# Mutating an antibody Fv against a DUF6879 domain-containing protein

A surface crowded with both positive and negative charges poses a difficult chemical problem. Burying a charge costs it its hydration, and a side chain placed to attract one neighbour may repel the next. The largely helical site studied here, on a DUF6879 domain-containing protein from Actinomycetes, mixes arginines and acidic residues with aromatic side chains. The structures are computed models, and every gain, loss or preservation of binding is likewise calculated rather than measured.

Target sequence: MPKSPALDRSLGSRLSLDAYRREFRTRQWEIRGQESWKLERQQHFKEPGFPSWEAFNRGDWSEALTLIEAERDYLYEFSAQAARLGIDLYRVRVVEEPLDPYLQWELHLLRLREECGELIRVVGPEDVAPYESAGRLPEVVTLGDSLLYEVLYDDDGVLDGAIRYSDRETVNRWTSFIRDLYAKGEELHLYFDRKIAALTPPV

Starting antibody Fv: VH: QVQLVQSGAEVKKPGSSVKVSCKASGYLLVNDYINWVRQAPGQGLEWMGEIDFFRGSPYYNEKFKAKATITADKSTSTAYMELSSLRSEDTAVYYCAREFKDDGKYNIYWGQGTTVTVSS VL: DIQMTQSPSSLSASVGDRVTITCRASQDIDNLLNWYQQKPGKAPKLLIYYANKLQSGVPSRFSGSGSGTDFTFTISSLQPEDIATYFCQQFFDYSWTFGGGTKVEIK

Predicted starting complex, target first:
């Protein structure tokens, strides 16, 4: 029976929200010629302070989409900077059906990220179910072959810091796991065109 | 060449406000942050806050949250710090500093400093 | 808040002496620590970054060591032009915290 990679929290260091944000913004650029792998498992988050999410959250779908588009210049420059350093950014998004309204919003943002250069694939719950007998997979992002963050959220789905792992075996195991999920996934733009593009505003 | 040029010295009365500017030269990058640091006469350095140039989102040292307002104008490559309700204890040299990552190398570039004197 | 305790607050040494300044962080900050030199009327000048990496153009008599909570800055052979105040600075969390500084003078 396949098992999920273990996260032994005794091997990690707990970071507050501020420490996590500060450290990540620096370390993400110190991985020249390497990869970053992200697994997003939860179907819903809250993103206070992000204007597009706030518009979505108050029911203003047209404004939410306009504010996503306003991110294009930043995301283009972000991806150009990653490209100059030879950094590849991978994301696996687990999408359950029926679609959570948050995901309908988020997939528009992710589509823009993909257009700007992020490598994004969608997997279904059937692709992760074999690994979830002991609980849902965590939210994870790796930076090269040396760092892994288990990203933490509070009960309301708001970002609440991270646990940082620098144990090489743990980082490599999770990188391989996310890469294997990515290989099973559907390119985001194909999923988006088929399932998302024609949807009416979420309820 | 990365340079930070700050506005000139200011003499202010108690209760007034001042706005210090910090103009950055060179190419602006994503995750380009301007920090503000003060140094009172004969004292050490105190970090006041930072701002993400591209997004214009400031983050403050809690001590200075009610005193300072940090803004940025990416179209002119200029960051600003406004100090309100000035008191004599606000007399200091105020520095901007640019935290910069280029080619994966860490650098910090400092402005020349702006002296703010608060007296009657 | 991450606090930086720097010692000594001042020292006096002869030209050619080895000078050592220490900083202690209130928590593990990995190697995210800088050392600065500041001369009167001037902005701080970065000498050492990431605890032990020498900035371009800085003489090799300057060095740094340590990680976690305990950090050391060394001038291997003090020169007259090294009269200044020296600061450590953490940049591990969202804030910057400076040590109290060490004023270095020639006897």

Antibody residues are labelled HC (heavy chain) or LC (light chain), and unlabelled residues belong to the target. Numbering is sequential along each chain rather than following an antibody scheme. Each variant is built on, and compared with, the best design so far, initially the starting Fv.

## 1. HC Val30 and LC Tyr94

Mutating HC valine 30 to proline and LC tyrosine 94 to arginine is predicted to weaken binding greatly, and the starting design stays. In CDR-H1, HC Val30 rests against Tyr74, Glu77 and Phe78, and its backbone hydrogen-bonds to Gln81. In CDR-L3, LC Tyr94 lies against Arg21 and Arg22. The variant gives no reliable model of the complex. Proline may distort the loop, and arginine would face like charges, but the two effects cannot be separated.

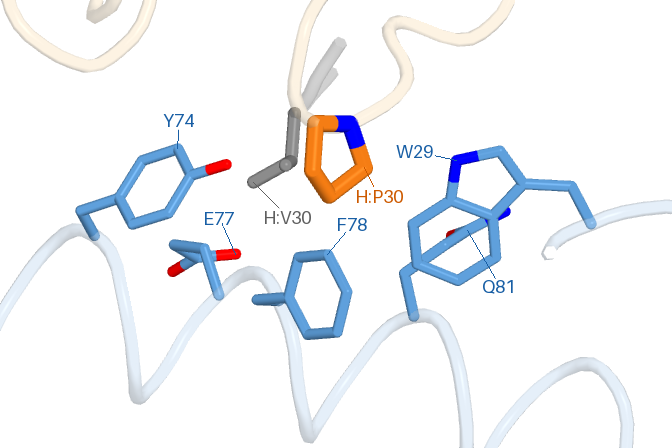
HC valine 30 to proline near Tyr74, Glu77, Phe78 and Gln81, with the old side chain gray, the new one orange and target residues blue. These views use one predicted model apiece and draw its polar contacts as dashes; some don't hold up in repeat predictions, and the text doesn't count them.

## 2. HC Glu50

With HC glutamate 50 to leucine, predicted affinity is much lower, and the mutation is discarded. This CDR-H2 glutamate forms a salt bridge with Arg25, whereas the leucine variant cannot be placed on the target with confidence. A hydrocarbon side chain probably leaves the arginine's charge poorly compensated.

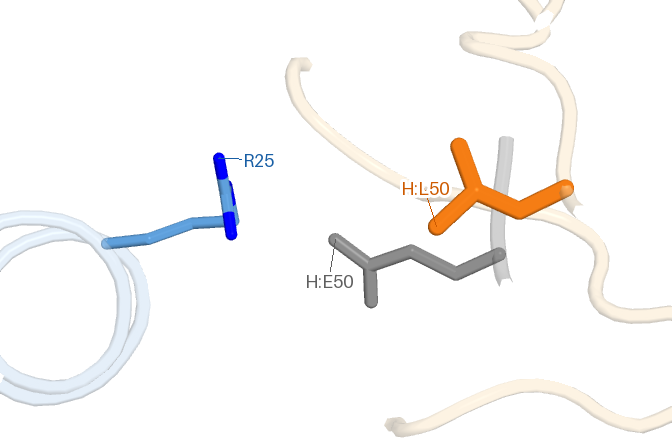
HC glutamate 50 to leucine beside Arg25.

## 3. HC Asn31 and LC Asn31

HC asparagine 31 to aspartate, together with LC asparagine 31 to aspartate, is predicted to strengthen binding, and both are carried forward. In CDR-H1, HC Asp31 keeps the asparagine's hydrogen bond to Trp29 and adds one to Gln28. In CDR-L1, where the asparagine has no lasting contact, LC Asp31 forms a salt bridge with Arg27. Nearby, HC Lys101 gains packing against Trp29, and LC Tyr50 against Glu30. Extra carboxylates plausibly suit this arginine-rich helix, although either mutation could supply the benefit.

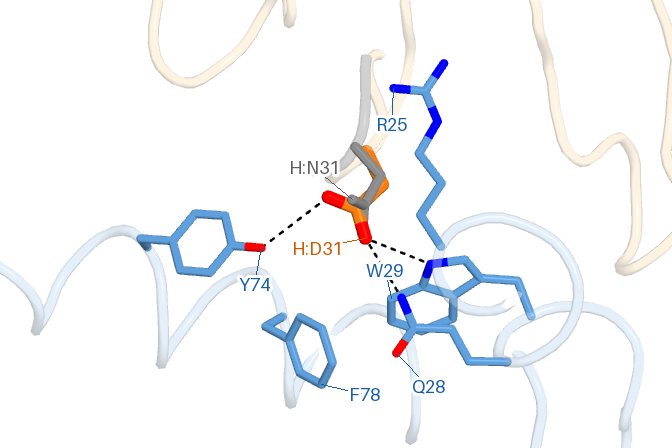
HC asparagine 31 to aspartate with Arg25, Gln28, Trp29, Tyr74 and Phe78.

## 4. HC Tyr27 and HC Glu50

Predicted affinity decreases sharply for HC tyrosine 27 to glutamate with HC glutamate 50 to tyrosine, so neither is kept. HC Tyr27, in CDR-H1, only grazes Arg84, while HC Glu50 pairs with Arg25. No dependable bound arrangement emerges. Losing the salt bridge could be explanation enough, given variant 2, so little is learned about the CDR-H1 mutation.

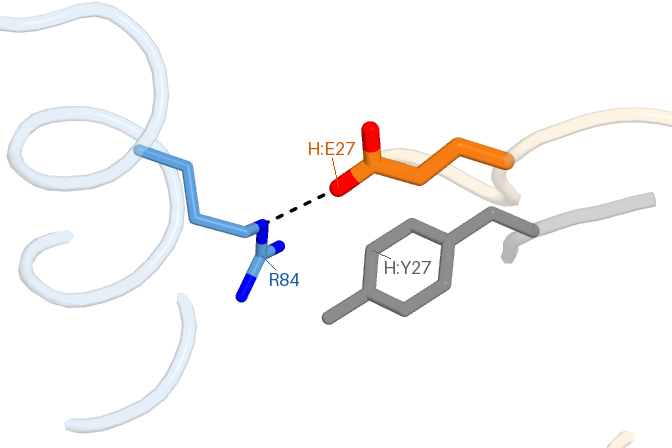
HC tyrosine 27 to glutamate near Arg84.

## 5. HC Glu50

HC glutamate 50 to alanine is predicted to weaken binding severely and is dropped. The salt bridge to Arg25 is removed, and again the complex cannot be modelled reliably. Because alanine is too small to crowd the site, the likeliest cause shared with leucine and tyrosine is the missing carboxylate.

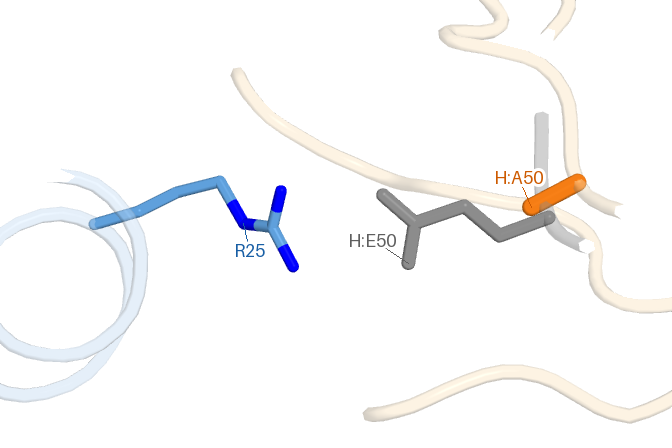
HC glutamate 50 to alanine beside Arg25.

## 6. HC Arg55 and LC Phe92

For HC arginine 55 to lysine with LC phenylalanine 92 to tyrosine, predicted affinity is lower, and the pair is rejected. In CDR-H2, the lysine retains the arginine's packing against Tyr74 but loses its salt bridge to Glu71. Both aromatics at LC position 92, in CDR-L3, lie against Ala19, and the LC Tyr94 backbone gains a hydrogen bond to Arg22. The lost ion pair is the more apparent cost, perhaps because lysine lacks arginine's reach and broad hydrogen-bonding group.

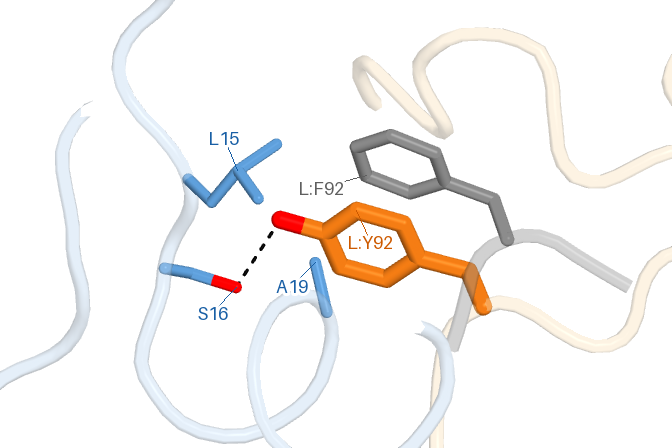
LC phenylalanine 92 to tyrosine with Leu15, Ser16 and Ala19.

## 7. HC Asp31 and LC Leu32

Combining HC aspartate 31 to asparagine with LC leucine 32 to phenylalanine decreases predicted affinity, leaving variant 3 as the best design so far. HC Asn31 preserves the hydrogen bonds to Gln28 and Trp29 and adds one to Tyr74. In CDR-L1, the leucine only brushes Glu23 and Arg27, whereas the phenylalanine presses against Glu23. These added contacts do not explain the decline, though covering a carboxylate with a nonpolar ring may be costly.

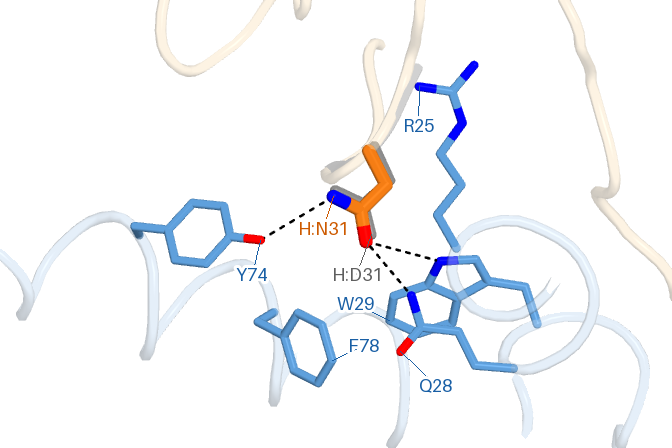
HC aspartate 31 to asparagine with Arg25, Gln28, Trp29, Tyr74 and Phe78.

## 8. HC Asp31 and HC Asp103

HC aspartate 31 to proline and HC aspartate 103 to leucine together give a far lower predicted affinity and are set aside. The first removes the side chain that hydrogen-bonds to Gln28 and Trp29, and the second removes a CDR-H3 salt bridge to Arg32. The resulting placement is too uncertain to interpret. Either polar loss could matter, as could proline's restriction of the backbone.

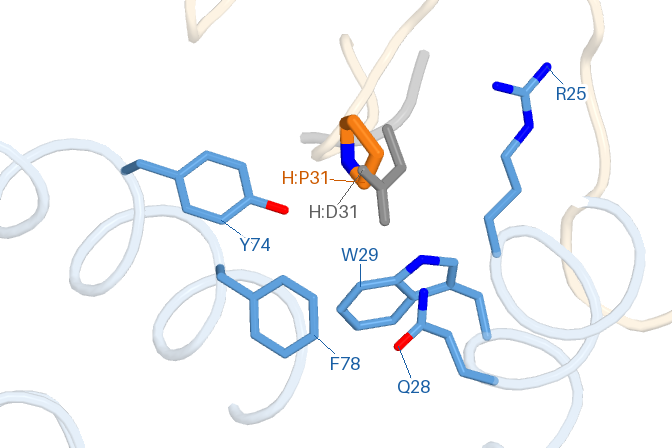
HC aspartate 31 to proline with Arg25, Gln28, Trp29, Tyr74 and Phe78.

## 9. HC Val30, LC Leu32 and LC Asp93

This variant combines HC valine 30 to threonine, LC leucine 32 to asparagine and LC aspartate 93 to arginine. It is predicted to weaken binding greatly and is not retained. The original LC residues make only marginal contacts, LC Leu32 with Glu23 and Arg27, and LC Asp93 (CDR-L3) with Asp18 and Arg22. No trustworthy complex is obtained. Threonine would bring a hydroxyl against Tyr74 and Phe78, and the new arginine might repel Arg22, but no single cause is established.

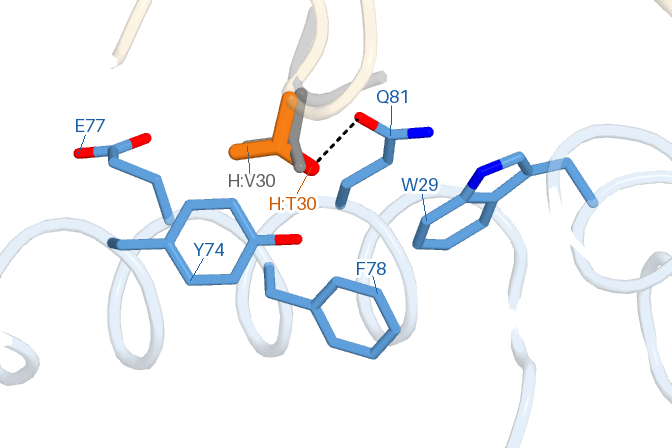
HC valine 30 to threonine with Trp29, Tyr74, Glu77, Phe78 and Gln81.

## 10. HC Lys101

Predicted affinity increases with HC lysine 101 to valine, which becomes part of the best design so far. In CDR-H3, the lysine lies against Thr26 and Trp29 without forming a salt bridge. Valine keeps these contacts and extends them to Glu30, while HC Asp31 gains packing against Trp29. A compact nonpolar side chain probably fills this space without the cost of bringing an unpaired positive charge near the target's arginines.

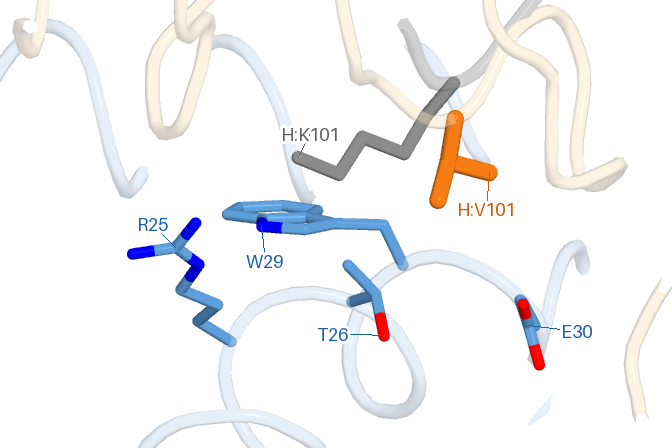
HC lysine 101 to valine with Arg25, Thr26, Trp29 and Glu30.

## 11. LC Asp30 and LC Phe92

LC aspartate 30 to asparagine with LC phenylalanine 92 to tyrosine is predicted to strengthen binding, and both are adopted. In CDR-L1, LC Asp30 pairs with Arg164 but also sits near the like-charged Glu23. The asparagine only skims Ser13, Arg14, Leu15 and Arg164. LC Asp31 takes over the bridge to Arg164, LC Tyr50 gains packing against Arg27, and LC Tyr92 keeps the contact with Ala19.

Relieving repulsion while a neighbour maintains the ion pair could explain the gain. The tyrosine's own contribution is unresolved, but its presence here makes HC Lys55 the likelier liability in variant 6.

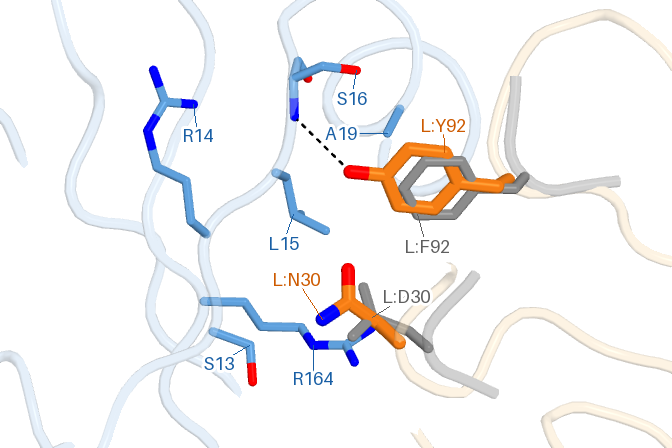
LC phenylalanine 92 to tyrosine and LC aspartate 30 to asparagine with Arg14, Leu15, Ser16, Ala19 and Arg164.

## 12. HC Asp31

On its own, HC aspartate 31 to asparagine leaves predicted affinity essentially unchanged, and the aspartate stays. The asparagine still lies against Trp29 but loses the hydrogen bonds to Gln28 and Trp29 and the packing against Arg25. New contacts may compensate: HC Phe54 with Asp73, LC Tyr94 with Arg21, and a hydrogen bond from HC Tyr106 to Arg22. The charge seems dispensable in this background, which points tentatively to the LC mutations as the main influence in variants 3 and 7.

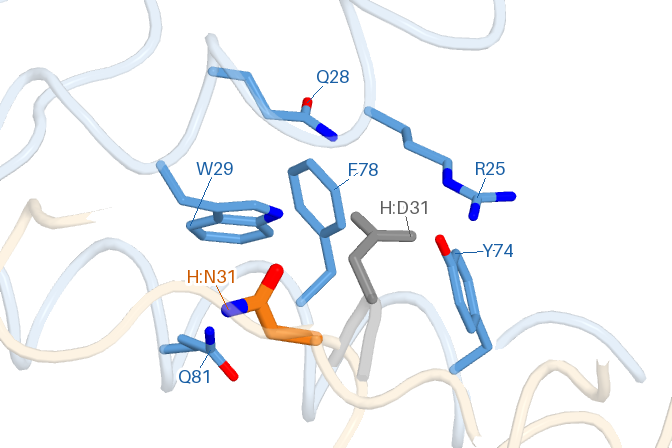
HC aspartate 31 to asparagine with Arg25, Gln28, Trp29, Tyr74, Phe78 and Gln81.

## 13. HC Phe54 and HC Glu99

Predicted affinity is lower for HC phenylalanine 54 to aspartate with HC glutamate 99 to leucine, and neither is kept. In CDR-H2, a ring packed against Glu77 gives way to a carboxylate that touches Tyr74 but lies close to Glu77's negative charge. In CDR-H3, the leucine trades salt bridges with Arg22 and Arg25 for contact with Thr26.

HC Val30 and HC Asp31 also lose packing against Trp29, and LC Tyr94 against Arg25. A new hydrogen bond from HC Asp31 to Tyr74 and a salt bridge from HC Lys74 to Glu77 apparently cannot offset the poorer charge matching.

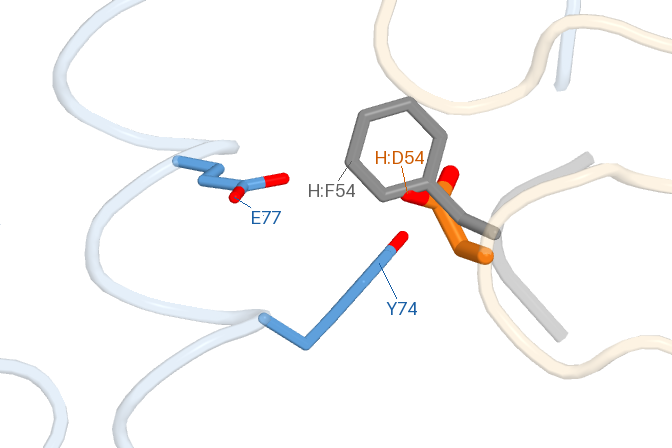
HC phenylalanine 54 to aspartate with Tyr74 and Glu77.

## 14. HC Leu29, HC Val101 and LC Asp31

Together, HC leucine 29 to phenylalanine, HC valine 101 to lysine and LC aspartate 31 to asparagine are predicted to weaken binding substantially, so variant 11 stands. In CDR-H1, the phenylalanine contacts Gln81 as the leucine does. HC Lys101 keeps only Thr26, losing Trp29 and Glu30. LC Asn31 avoids repulsion from Glu23 but forfeits the salt bridges to Arg27 and Arg164.

HC Glu50 gains a bridge to Arg22, but HC Glu99 loses its bridge to Arg25, and packing disappears between HC Asp31 and Trp29 and between LC Leu32 and Glu23. Variant 10 suggests that the lysine accounts for part of the decline, and the lost ion pairs probably add to it.

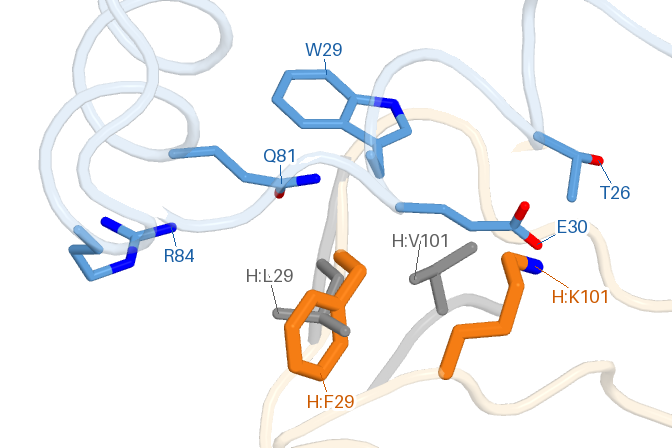
HC valine 101 to lysine and HC leucine 29 to phenylalanine with Thr26, Trp29, Glu30, Gln81 and Arg84.

## 15. HC Asn107, LC Asn52 and LC Asp93

Predicted affinity holds about steady with HC asparagine 107 to histidine, LC asparagine 52 to aspartate and LC aspartate 93 to asparagine, and none is carried forward. The first two positions, in CDR-H3 and CDR-L2, have no persistent target contact before or after mutation. LC Asn93 settles against Asp18, where the aspartate only grazes Asp18 and Arg22. So modest a change at the interface fits the neutral result.

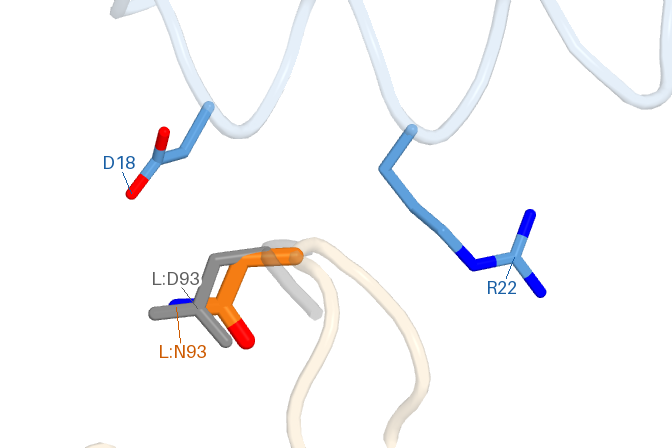
LC aspartate 93 to asparagine with Asp18 and Arg22.

## 16. HC Leu28, LC Asp93 and LC Ser95

HC leucine 28 to isoleucine, LC aspartate 93 to asparagine and LC serine 95 to proline jointly increase predicted affinity, and all are retained. Neither HC position 28 (CDR-H1) nor LC position 95 (CDR-L3) steadily touches the target with either residue. LC Asn93 replaces the aspartate's marginal contacts with a hydrogen bond to Ser16, and HC Tyr106 gains one to Arg22. LC Tyr50 shifts its hydrogen bond from Glu30 to Arg27 and packs against Glu23. LC Asp31 loses its bridge to Arg27, and LC Leu32 its packing against Glu23.

Since LC Asn93 also appears in the neutral variant 15, it is unlikely to be sufficient alone. The proline may hold CDR-L3 in a favorable shape, but its effect is not isolated.

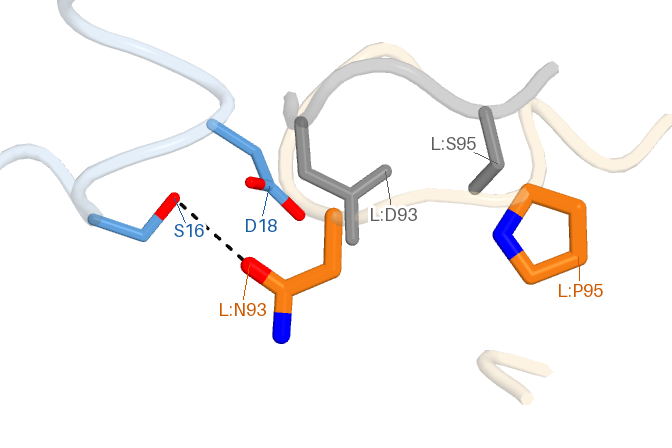
LC aspartate 93 to asparagine and LC serine 95 to proline with Ser16 and Asp18, the previous binder superimposed on the new pose.

## The resulting design

Variant 16 is the best overall, with a confidently modelled interface and much higher predicted affinity than the starting Fv. It carries HC Ile28, HC Asp31, HC Val101, LC Asn30, LC Asp31, LC Tyr92, LC Asn93 and LC Pro95.

Final sequence: VH: QVQLVQSGAEVKKPGSSVKVSCKASGYILVDDYINWVRQAPGQGLEWMGEIDFFRGSPYYNEKFKAKATITADKSTSTAYMELSSLRSEDTAVYYCAREFVDDGKYNIYWGQGTTVTVSS VL: DIQMTQSPSSLSASVGDRVTITCRASQDINDLLNWYQQKPGKAPKLLIYYANKLQSGVPSRFSGSGSGTDFTFTISSLQPEDIATYFCQQFYNYPWTFGGGTKVEIK

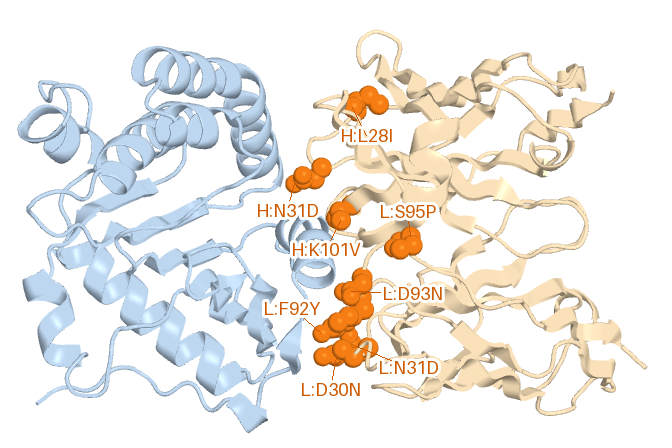
The final complex, with the target pale blue, the binder pale orange and side chains that differ from the start as orange spheres.

## What the predictions favor

The predictions favor carboxylates facing the target's arginines. The clearest case is HC Glu50 opposite Arg25, which no tested replacement can stand in for. Grouped mutations give less direct support for HC Glu99 at Arg22 and Arg25, HC Asp103 at Arg32, and LC Asp31 at Arg164. Across the site the polarity reverses, and Glu71 appears better served by arginine than lysine at HC position 55.

Between these charges, the models favor nonpolar packing. Valine is preferred to lysine at HC position 101, against Thr26, Trp29 and Glu30, while HC Val30 and HC Phe54 cover the Tyr74 and Glu77 patch. HC position 31 accepts aspartate or asparagine. In the final model, LC Tyr92 and LC Asn93 hydrogen-bond around Ser16, and LC Phe91 and LC Trp96 lie against Arg22.

The changes to avoid, on these predictions, are removing the acids paired with Arg25 and placing an unpaired positive charge at HC position 101. More tentatively, the same goes for adding arginines to CDR-L3 near Arg22, putting proline at HC position 30 or 31, and placing an acid near Glu77 or a redundant one near Glu23.